Target, an N-acetyltransferase domain-containing protein: MRDHWGAEEMVAAGRLFYPAENPAFLAEQDGQVIGVVTYEFHADECEITSINSHYAASGIGTALIERVAAEARAHGCRRVWLITTNDNLNALRFYQKRGFRLAALYPGAVDESRTIKLQIPLVGENGIPLHDEIRLELALDPVEAVKDA

Starting minibinder, 93 residues: HIPTEEERKEIIKRRMSLLRFQASFYRQYDSPEAKELIKKIEELLKVLERELKGEVTEEEAKEAKKLAKKRLKEFVEFYRRTGFNNGNGQLNQ

Co-folded model of the target and the binder:
Amino acid sequence: MRDHWGAEEMVAAGRLFYPAENPAFLAEQDGQVIGVVTYEFHADECEITSINSHYAASGIGTALIERVAAEARAHGCRRVWLITTNDNLNALRFYQKRGFRLAALYPGAVDESRTIKLQIPLVGENGIPLHDEIRLELALDPVEAVKDA
Amino acid sequence: HIPTEEERKEIIKRRMSLLRFQASFYRQYDSPEAKELIKKIEELLKVLERELKGEVTEEEAKEAKKLAKKRLKEFVEFYRRTGFNNGNGQLNQ
Repeated sequence: MRDHWGAEEMVAAGRLFYPAENPAFLAEQDGQVIGVVTYEFHADECEITSINSHYAASGIGTALIERVAAEARAHGCRRVWLITTNDNLNALRFYQKRGFRLAALYPGAVDESRTIKLQIPLVGENGIPLHDEIRLELALDPVEAVKDA
Repeated sequence: HIPTEEERKEIIKRRMSLLRFQASFYRQYDSPEAKELIKKIEELLKVLERELKGEVTEEEAKEAKKLAKKRLKEFVEFYRRTGFNNGNGQLNQ
């Protein structure tokens, strides 16, 4: 049973906003942007490059992810992926509940990034020391490819 | 169908709303970088307000669209550095 009121009212979440260099989908309510997902295609893969919403626990993130997955399938992608960090427990929960699986761990990748971007803090969310990147993947069903043949 | 004046205004309003969304995200950070990005957004919003009223040239409208694309690229860059640490509030479902 679905309990997300916002998700049903988020019919407009499929509006394509397409800057030349960064494809995006917007979630809109009463003419206002309340969530954004940005993505990029890399050969047969789709990377989620950012995702944000104004309202926690509203289903906006789910609708945005579903819209990107649909776009990636239509493009012929085999998977959708993203990078998060070791401290981002909410992202880990959010994506895994939606069928993403842990695909890779990059120990120290944030530490390396910090050497270039000194603003990256040493301690992340919930007081967790920030060190590592984690790749999450959603496999896309090849059924769409067979239908196109 | 040829876009109406109402449709033109809707496009501009959507662009402005996306900029306000980005600024709201930046306000969560107390840093010189975040403050500078907010300033750039506020400057562009003033131009878009004039565009909504039909008070800009065609060249100014073209530049405003270009800048809006640039602001979104900057948002993604900032998100990649900080969204791993502070952006999870935007994903709290």

The site centered on the target's strands, notably V33–V36 and T49–N52, and extended to neighboring loops. In the starting design, the binder's first helix laid L18 and F21 against target V33 and V36, while its R14 paired with target E28. The third helix reached target T38, T49–I51 and K117, and the C-terminal loop met target I51, T85 and E125. Nothing was tested at the bench, so all structures and effects on binding are model predictions. Each step was made on the best design so far, called the baseline.

## Step 1: Y79D and N88F

The predicted binding verdict for Y79D with N88F was an improvement. Binder Y79 had rested on target S50 and I51, hydrogen bonding to the I51 backbone, whereas D79 only grazed target T49, S50 and N52. Binder N88 had made little contact, but F88 settled against target I51, F94 and Y95, a largely nonpolar patch probably ill suited to an amide. The pose shifted, and binder F84 left target T85. Both substitutions entered the baseline, their separate contributions unknown.

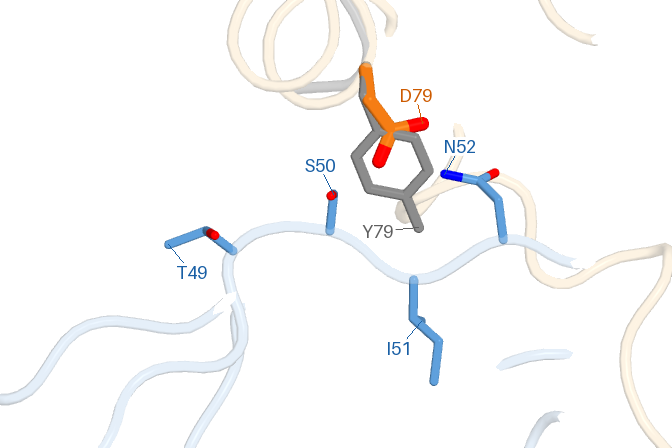
Y79D beside target T49, S50, I51 and N52, with the old side chain gray, the new one orange and target residues blue. These views use one predicted model apiece and draw its polar contacts as dashes; a bond that most other predictions lack is treated as absent in the text.

## Step 2: D79E, R80V and L91K

With D79E, R80V and L91K, the binder was predicted to hold the target less avidly. Binder E79 hydrogen bonded to target N52, but V80 gave up the arginine's salt bridge with target E47 and its packing on T49. Binder K91 lost the leucine's contacts with target I51 and F94, plausibly because a charge suited those nonpolar neighbors poorly. The pose moved, and the baseline was kept.

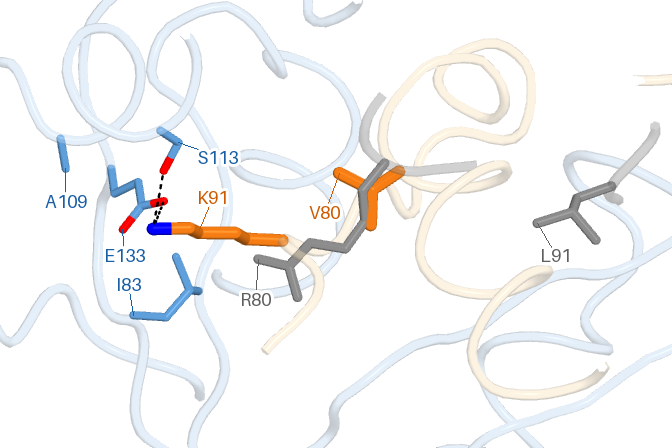
L91K and R80V, with the old binder laid onto the new pose and target I83, A109, S113 and E133 drawn.

## Step 3: F21Y and Q93D

F21Y and Q93D likely left complex formation unaffected, according to the prediction. Binder Y21 kept most of the phenylalanine's packing along target V33–V36, N52 and H54, and added hydrogen bonds to N52 and S53. Binder D93 exchanged contact with target F94 for a salt bridge with K97. The new polar contacts brought no net gain, perhaps because they displaced similar bonds to water. Neither substitution was retained.

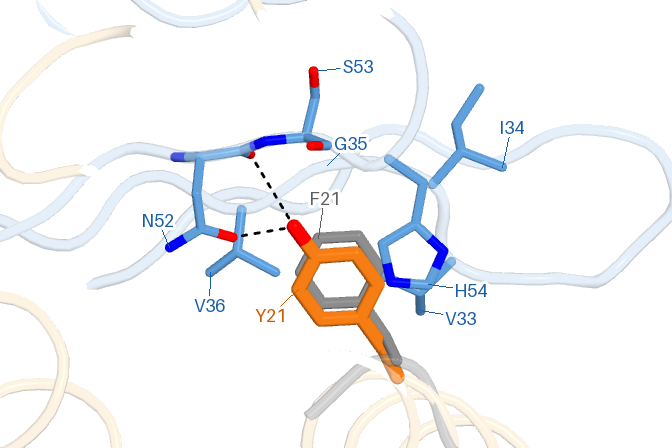
F21Y among target V33–V36 and N52–H54.

## Step 4: R20K and R81W

For R20K with R81W, the computed verdict was better binding. Binder position 20 had no stable target contact with either side chain. R81 had only brushed target K117, whereas W81 packed against target S113, K117 and I120. The broad indole, able to cover an isoleucine and the aliphatic stem of a lysine, was the likelier contributor. The pose shifted, and binder R80 lost its salt bridge with target E47. Both substitutions were carried forward.

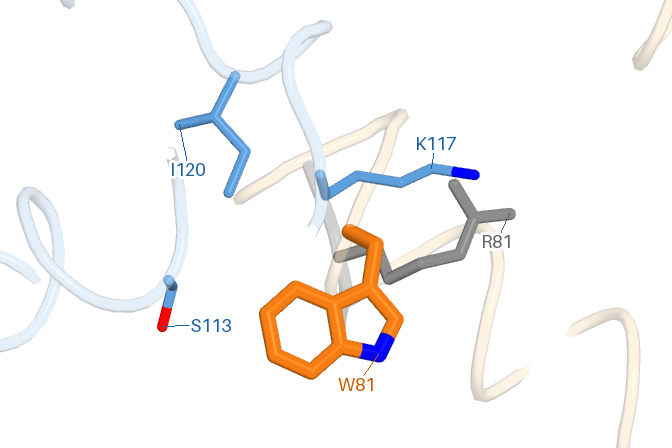
R81W with target S113, K117 and I120.

## Step 5: F21H, N85S and L91F

Carrying F21H, N85S and L91F, the binder was expected to bind less tightly. Binder H21 hydrogen bonded to target N52 and H54 and still touched V33 and V36, but no longer covered I34 and G35. Its smaller, more polar ring may have matched this strand less well. Binder F91 lost the leucine's packing on target I51, S53 and G61, while position 85 remained marginal. In the altered pose, binder D79 also lost a hydrogen bond to target S50. The set was discarded.

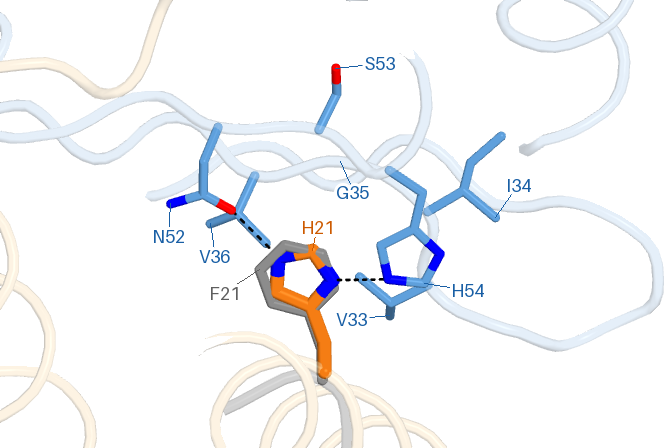
F21H against target V33–V36 and N52–H54.

## Step 6: F75Y and T82F

F75Y with T82F was predicted to favor complex formation. The added hydroxyl at binder position 75 turned packing against target N52 into a hydrogen bond. Binder T82 had scarcely reached the target, but F82 lay against target Q119 and I120, and the adjacent binder W81 gained target I116. Matching a polar group to an amide and a ring to an exposed isoleucine could each have helped. The pair joined the baseline.

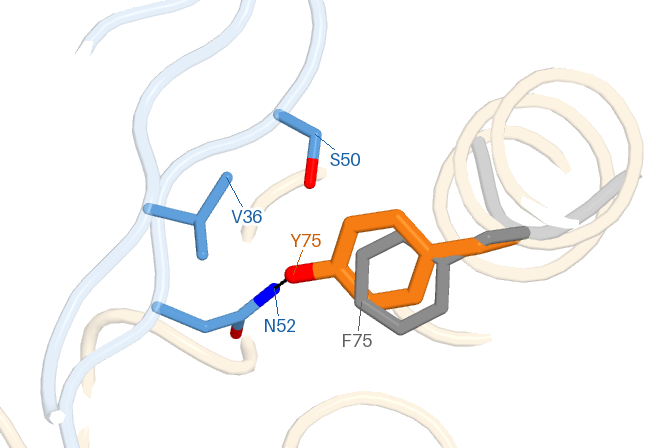
F75Y near target V36, S50 and N52.

## Step 7: F21M and R80N

The modelled verdict on F21M with R80N was much weaker binding. Binder M21 kept target V33, G35, V36 and N52 but lost I34, S53 and H54, suggesting that a flexible chain could not replace the flat ring. Position 80 made only faint contact before and after. Binder D79 also lost its hydrogen bond to target N52. The baseline stood.

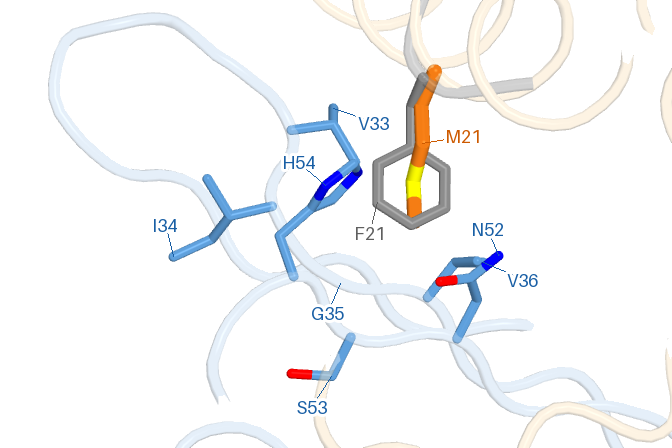
F21M alongside target V33–V36 and N52–H54.

## Step 8: F82P and F88N

With F82P and F88N, predicted binding fell sharply. Neither new residue held a stable contact, so the binder's packing from position 82 on target Q119 and I120 disappeared, as did that from position 88 on target I51, F94 and Y95. Proline may also have distorted the end of the third helix. The pose changed, binder W81 left target I116, and both substitutions were dropped.

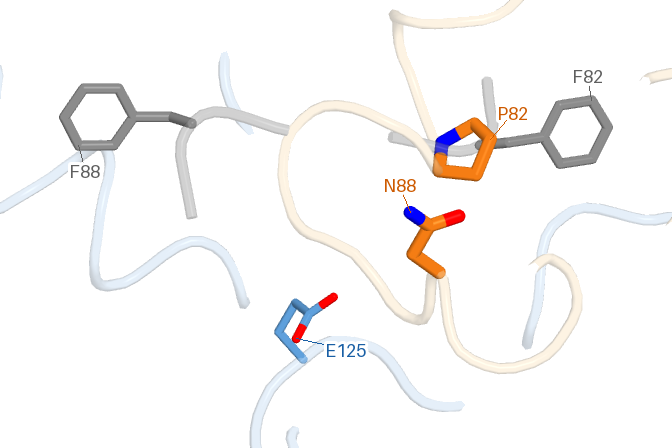
F88N and F82P, with the old binder superimposed on the new pose and target E125 drawn.

## Step 9: S17L and F88Q

S17L with F88Q strongly disfavored complex formation in the model. Binder S17 had hydrogen bonded to target Q32 and the V33 backbone. Leucine, lacking a hydroxyl, could do neither and only skimmed target G31 and V33. Binder Q88, like asparagine before it, failed to engage the patch at target I51, F94 and Y95. Either loss could have driven the decline and the accompanying change of pose. Neither substitution was kept.

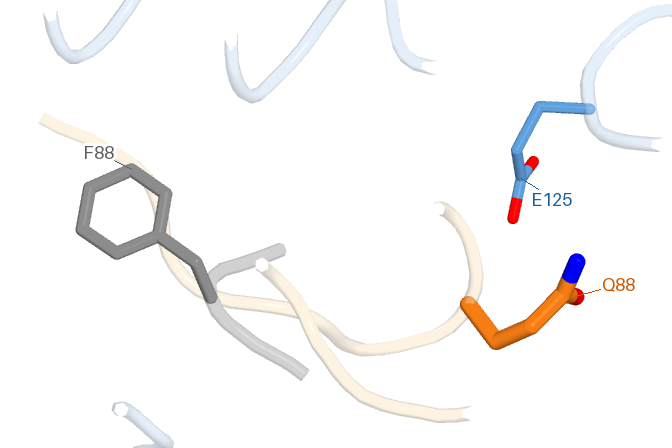
F88Q, with the old binder overlaid on the new pose and target E125 drawn.

## Step 10: N86H and F88G

For N86H with F88G, the predicted verdict was steady binding. Binder H86 replaced hydrogen bonds to target T84 and N88 with packing on target I83. Binder G88 only skirted the surface around target I51 and Y95, while binder V76 gained target S50 and binder F84 gained target P121. The ring at position 88 was therefore dispensable in this combination. Glycine may have let the loop adjust in a way the amides did not, but the contacts did not fully explain the tolerance. The baseline was unchanged.

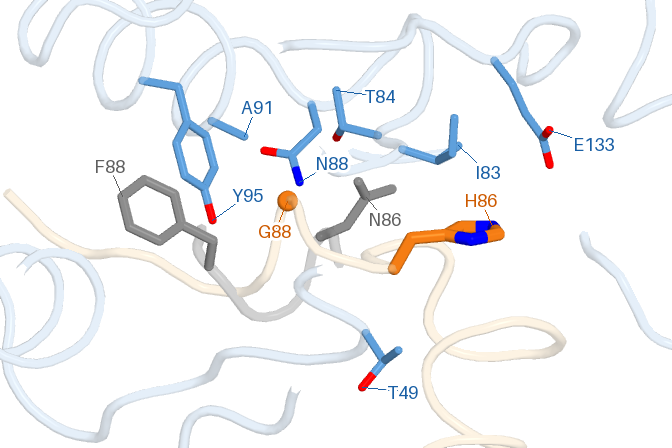
N86H and F88G, with the old binder laid onto the new pose among target residues including I83, T84, N88 and Y95.

## Step 11: N86F and F88L

With N86F and F88L, the binder was expected to bind about as before. Binder L88 preserved the packing on target I51, F94 and Y95, suggesting that an aliphatic side chain could serve there. Binder F86 traded the asparagine's hydrogen bonds for packing on target T49, I51, L82 and T84, with no evident net benefit. The pair was not adopted.

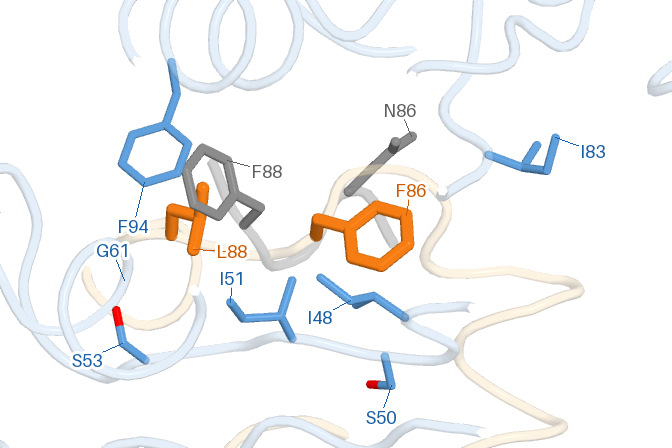
N86F and F88L with target residues including S50, I51, I83 and F94.

## Step 12: F21V and E33T

F21V with E33T was computed to disfavor complex formation heavily. Binder V21 reached only target V33 and V36, apparently too short to span the surface to N52–H54. Binder T33, in the second helix, lost the glutamate's hydrogen bond and packing with target Q119. The pose shifted and binder S17 detached from target V33, although binder S24 and F25 picked up target H54. Both substitutions were set aside.

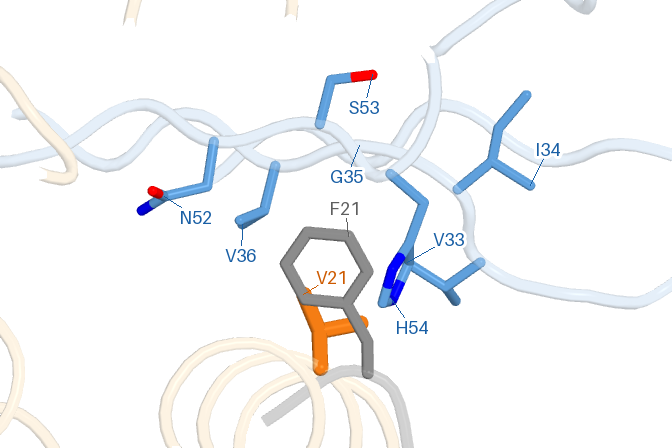
F21V facing target V33–V36 and N52–H54.

## Step 13: F21Y and N92P

The predicted verdict for F21Y with N92P was a large loss of binding. Binder Y21 again retained most of the ring's packing and hydrogen bonded to the target backbone at N52 and S53. Binder P92 lost only the asparagine's light touch on target Y55 and A56, though binder W81 and F84 also left target I116 and I120, respectively. Since tyrosine had been tolerated in step 3, proline's restriction of the loop was the likelier cause, but the baseline and accompanying substitution differed. The pair was rejected.

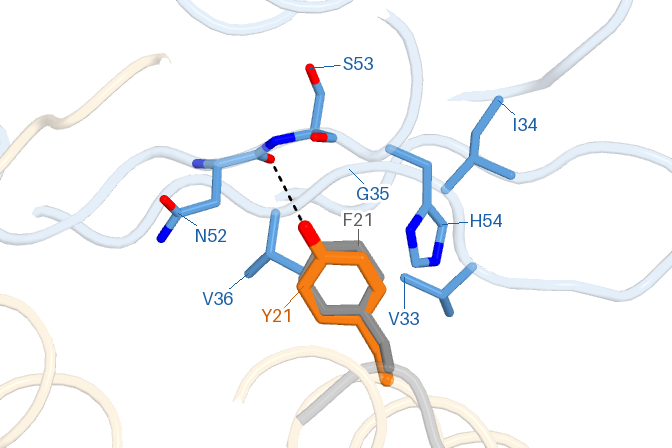
F21Y beside target V33–V36 and N52–H54.

## Step 14: E33N, K69N and N92L

With E33N, K69N and N92L, modelled affinity stayed about level. Binder N33 lost target Q119, and binder N69 gave up the lysine's packing on target Y18 and salt bridge with target E21. Binder L92 remained peripheral, near target H54. The lost contacts apparently mattered little, which pointed to F21V as the more damaging substitution in step 12. The baseline remained in place.

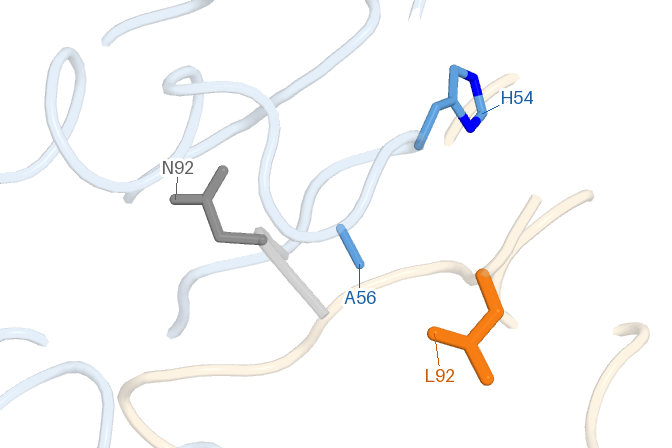
N92L, with the old binder superimposed on the new pose and target H54 and A56 drawn.

## Step 15: K69Q and N86T

K69Q and N86T were predicted to leave complex formation essentially unaffected. Binder Q69 kept target Y18 but not the salt bridge with target E21, and binder T86 lost the hydrogen bonds to target T84 and N88. Both sets of polar contacts again appeared expendable. Neither substitution was carried forward.

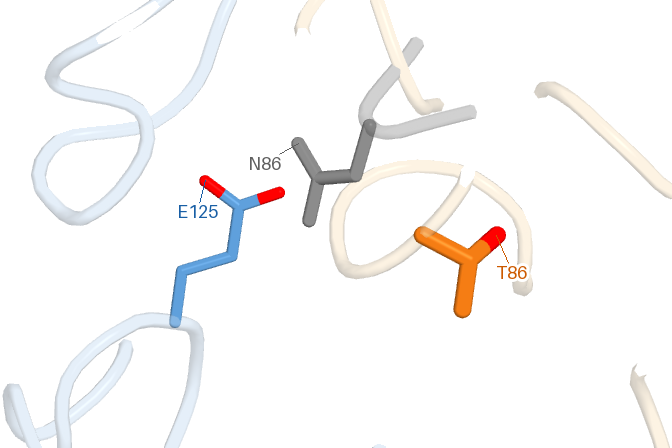
N86T, with the old binder overlaid on the new pose and target E125 drawn.

## Step 16: I11R and S24N

The computed verdict on I11R with S24N was little change in binding. Binder position 11 had no lasting target contact with either residue, and N24 merely grazed target H54, as serine had. With the interface essentially the same, the baseline was retained.

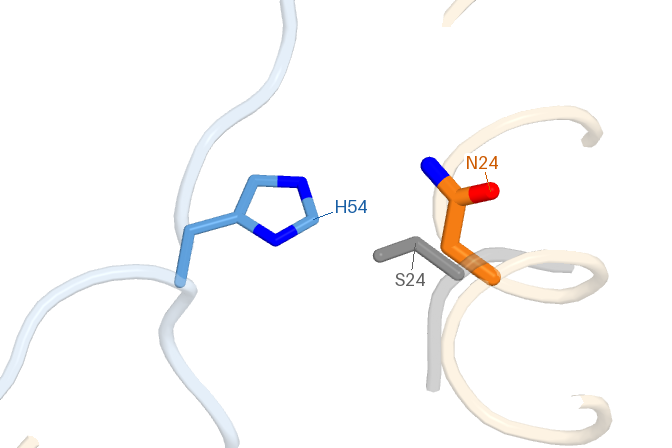
S24N near target H54.

## Step 17: I12V, S24D and L72F

With I12V, S24D and L72F, the binder was predicted to bind more avidly. Binder L72 had packed on target Y18, whereas F72 spread across target P19, N22, A24, V36 and T38. Binder D24 formed the hydrogen bond to target H54 that neither serine nor asparagine had made, and position 12 stayed out of contact. The broader packing and the carboxylate–histidine pairing were both plausible contributors, even though binder R14 came close to the like-charged target R15. All three substitutions entered the baseline.

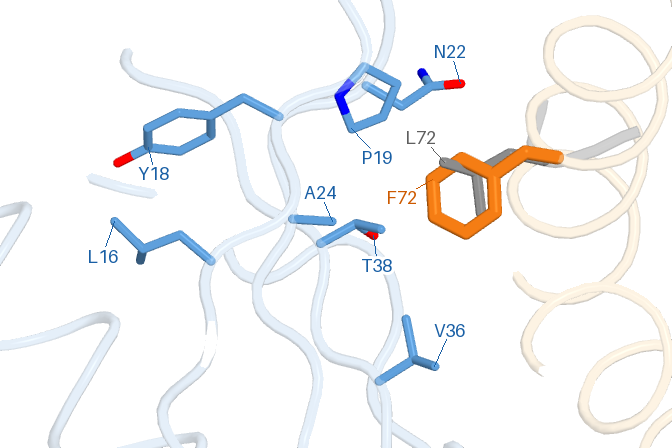
L72F with target residues including Y18, P19, N22, A24, V36 and T38.

## Step 18: D79E and Q93R

D79E with Q93R likely disfavored complex formation, by the model's estimate. Binder D79 had hydrogen bonded to both target S50 and N52, but the longer E79 kept only the bond to N52. Binder R93, replacing a glutamine with no stable contact, gained a salt bridge with target E125, while binder W81 and N85 lost target I116 and I51, respectively. Glutamate had also accompanied a decline in step 2, suggesting that the shorter aspartate fitted better. The baseline was kept.

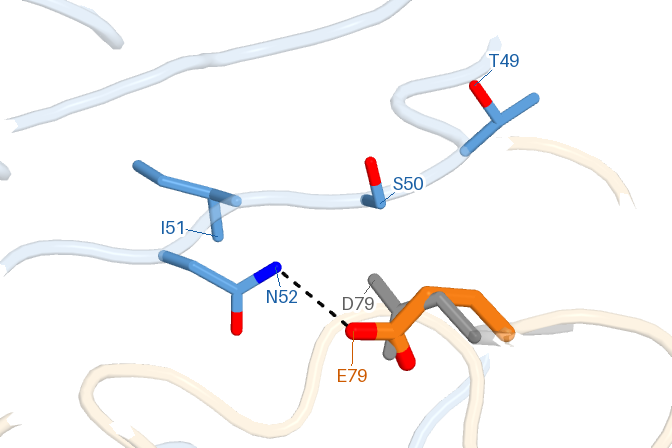
D79E beside target T49, S50, I51 and N52.

## Final design and target preferences

The best design came from step 17 and carried I12V, R20K, S24D, L72F, F75Y, Y79D, R81W, T82F and N88F. It was predicted to bind far better than the start, with a confidently modelled interface.

Final sequence: HIPTEEERKEIVKRRMSLLKFQADFYRQYDSPEAKELIKKIEELLKVLERELKGEVTEEEAKEAKKLAKKRFKEYVEFDRWFGFNNGFGQLNQ

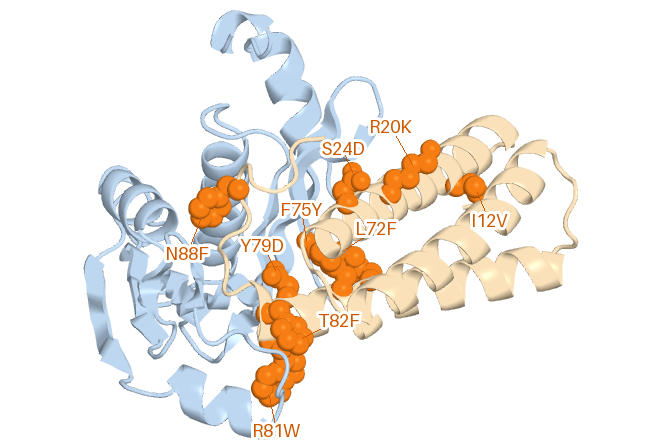
The whole final complex, with the target pale blue, the binder pale orange and side chains differing from the start as orange spheres.

The predictions favored broad nonpolar contacts at several parts of the target. Binder position 21 called for phenylalanine, or possibly tyrosine, spanning target V33–V36 and N52–H54. Aromatic residues were also favored at binder position 72, over target P19, A24 and V36, and at 81 and 82, over target I116, K117 and I120. Binder position 88 suited phenylalanine or leucine against target I51, F94 and Y95, although glycine was tolerated alongside H86.

The favored polar contacts were closely matched in reach: binder S17 to the target V33 backbone, D24 to target H54, Y75 to target N52, and D79 to target S50 and N52. Binder positions 69 and 86 were permissive, and added salt bridges from position 93 brought no net predicted gain.

The predictions argued against histidine, methionine or valine at binder position 21, amides at 88, glutamate at 79, leucine at 17, lysine or phenylalanine at 91, and proline at 82 or 92. Because every step combined substitutions, each of these preferences remained an inference.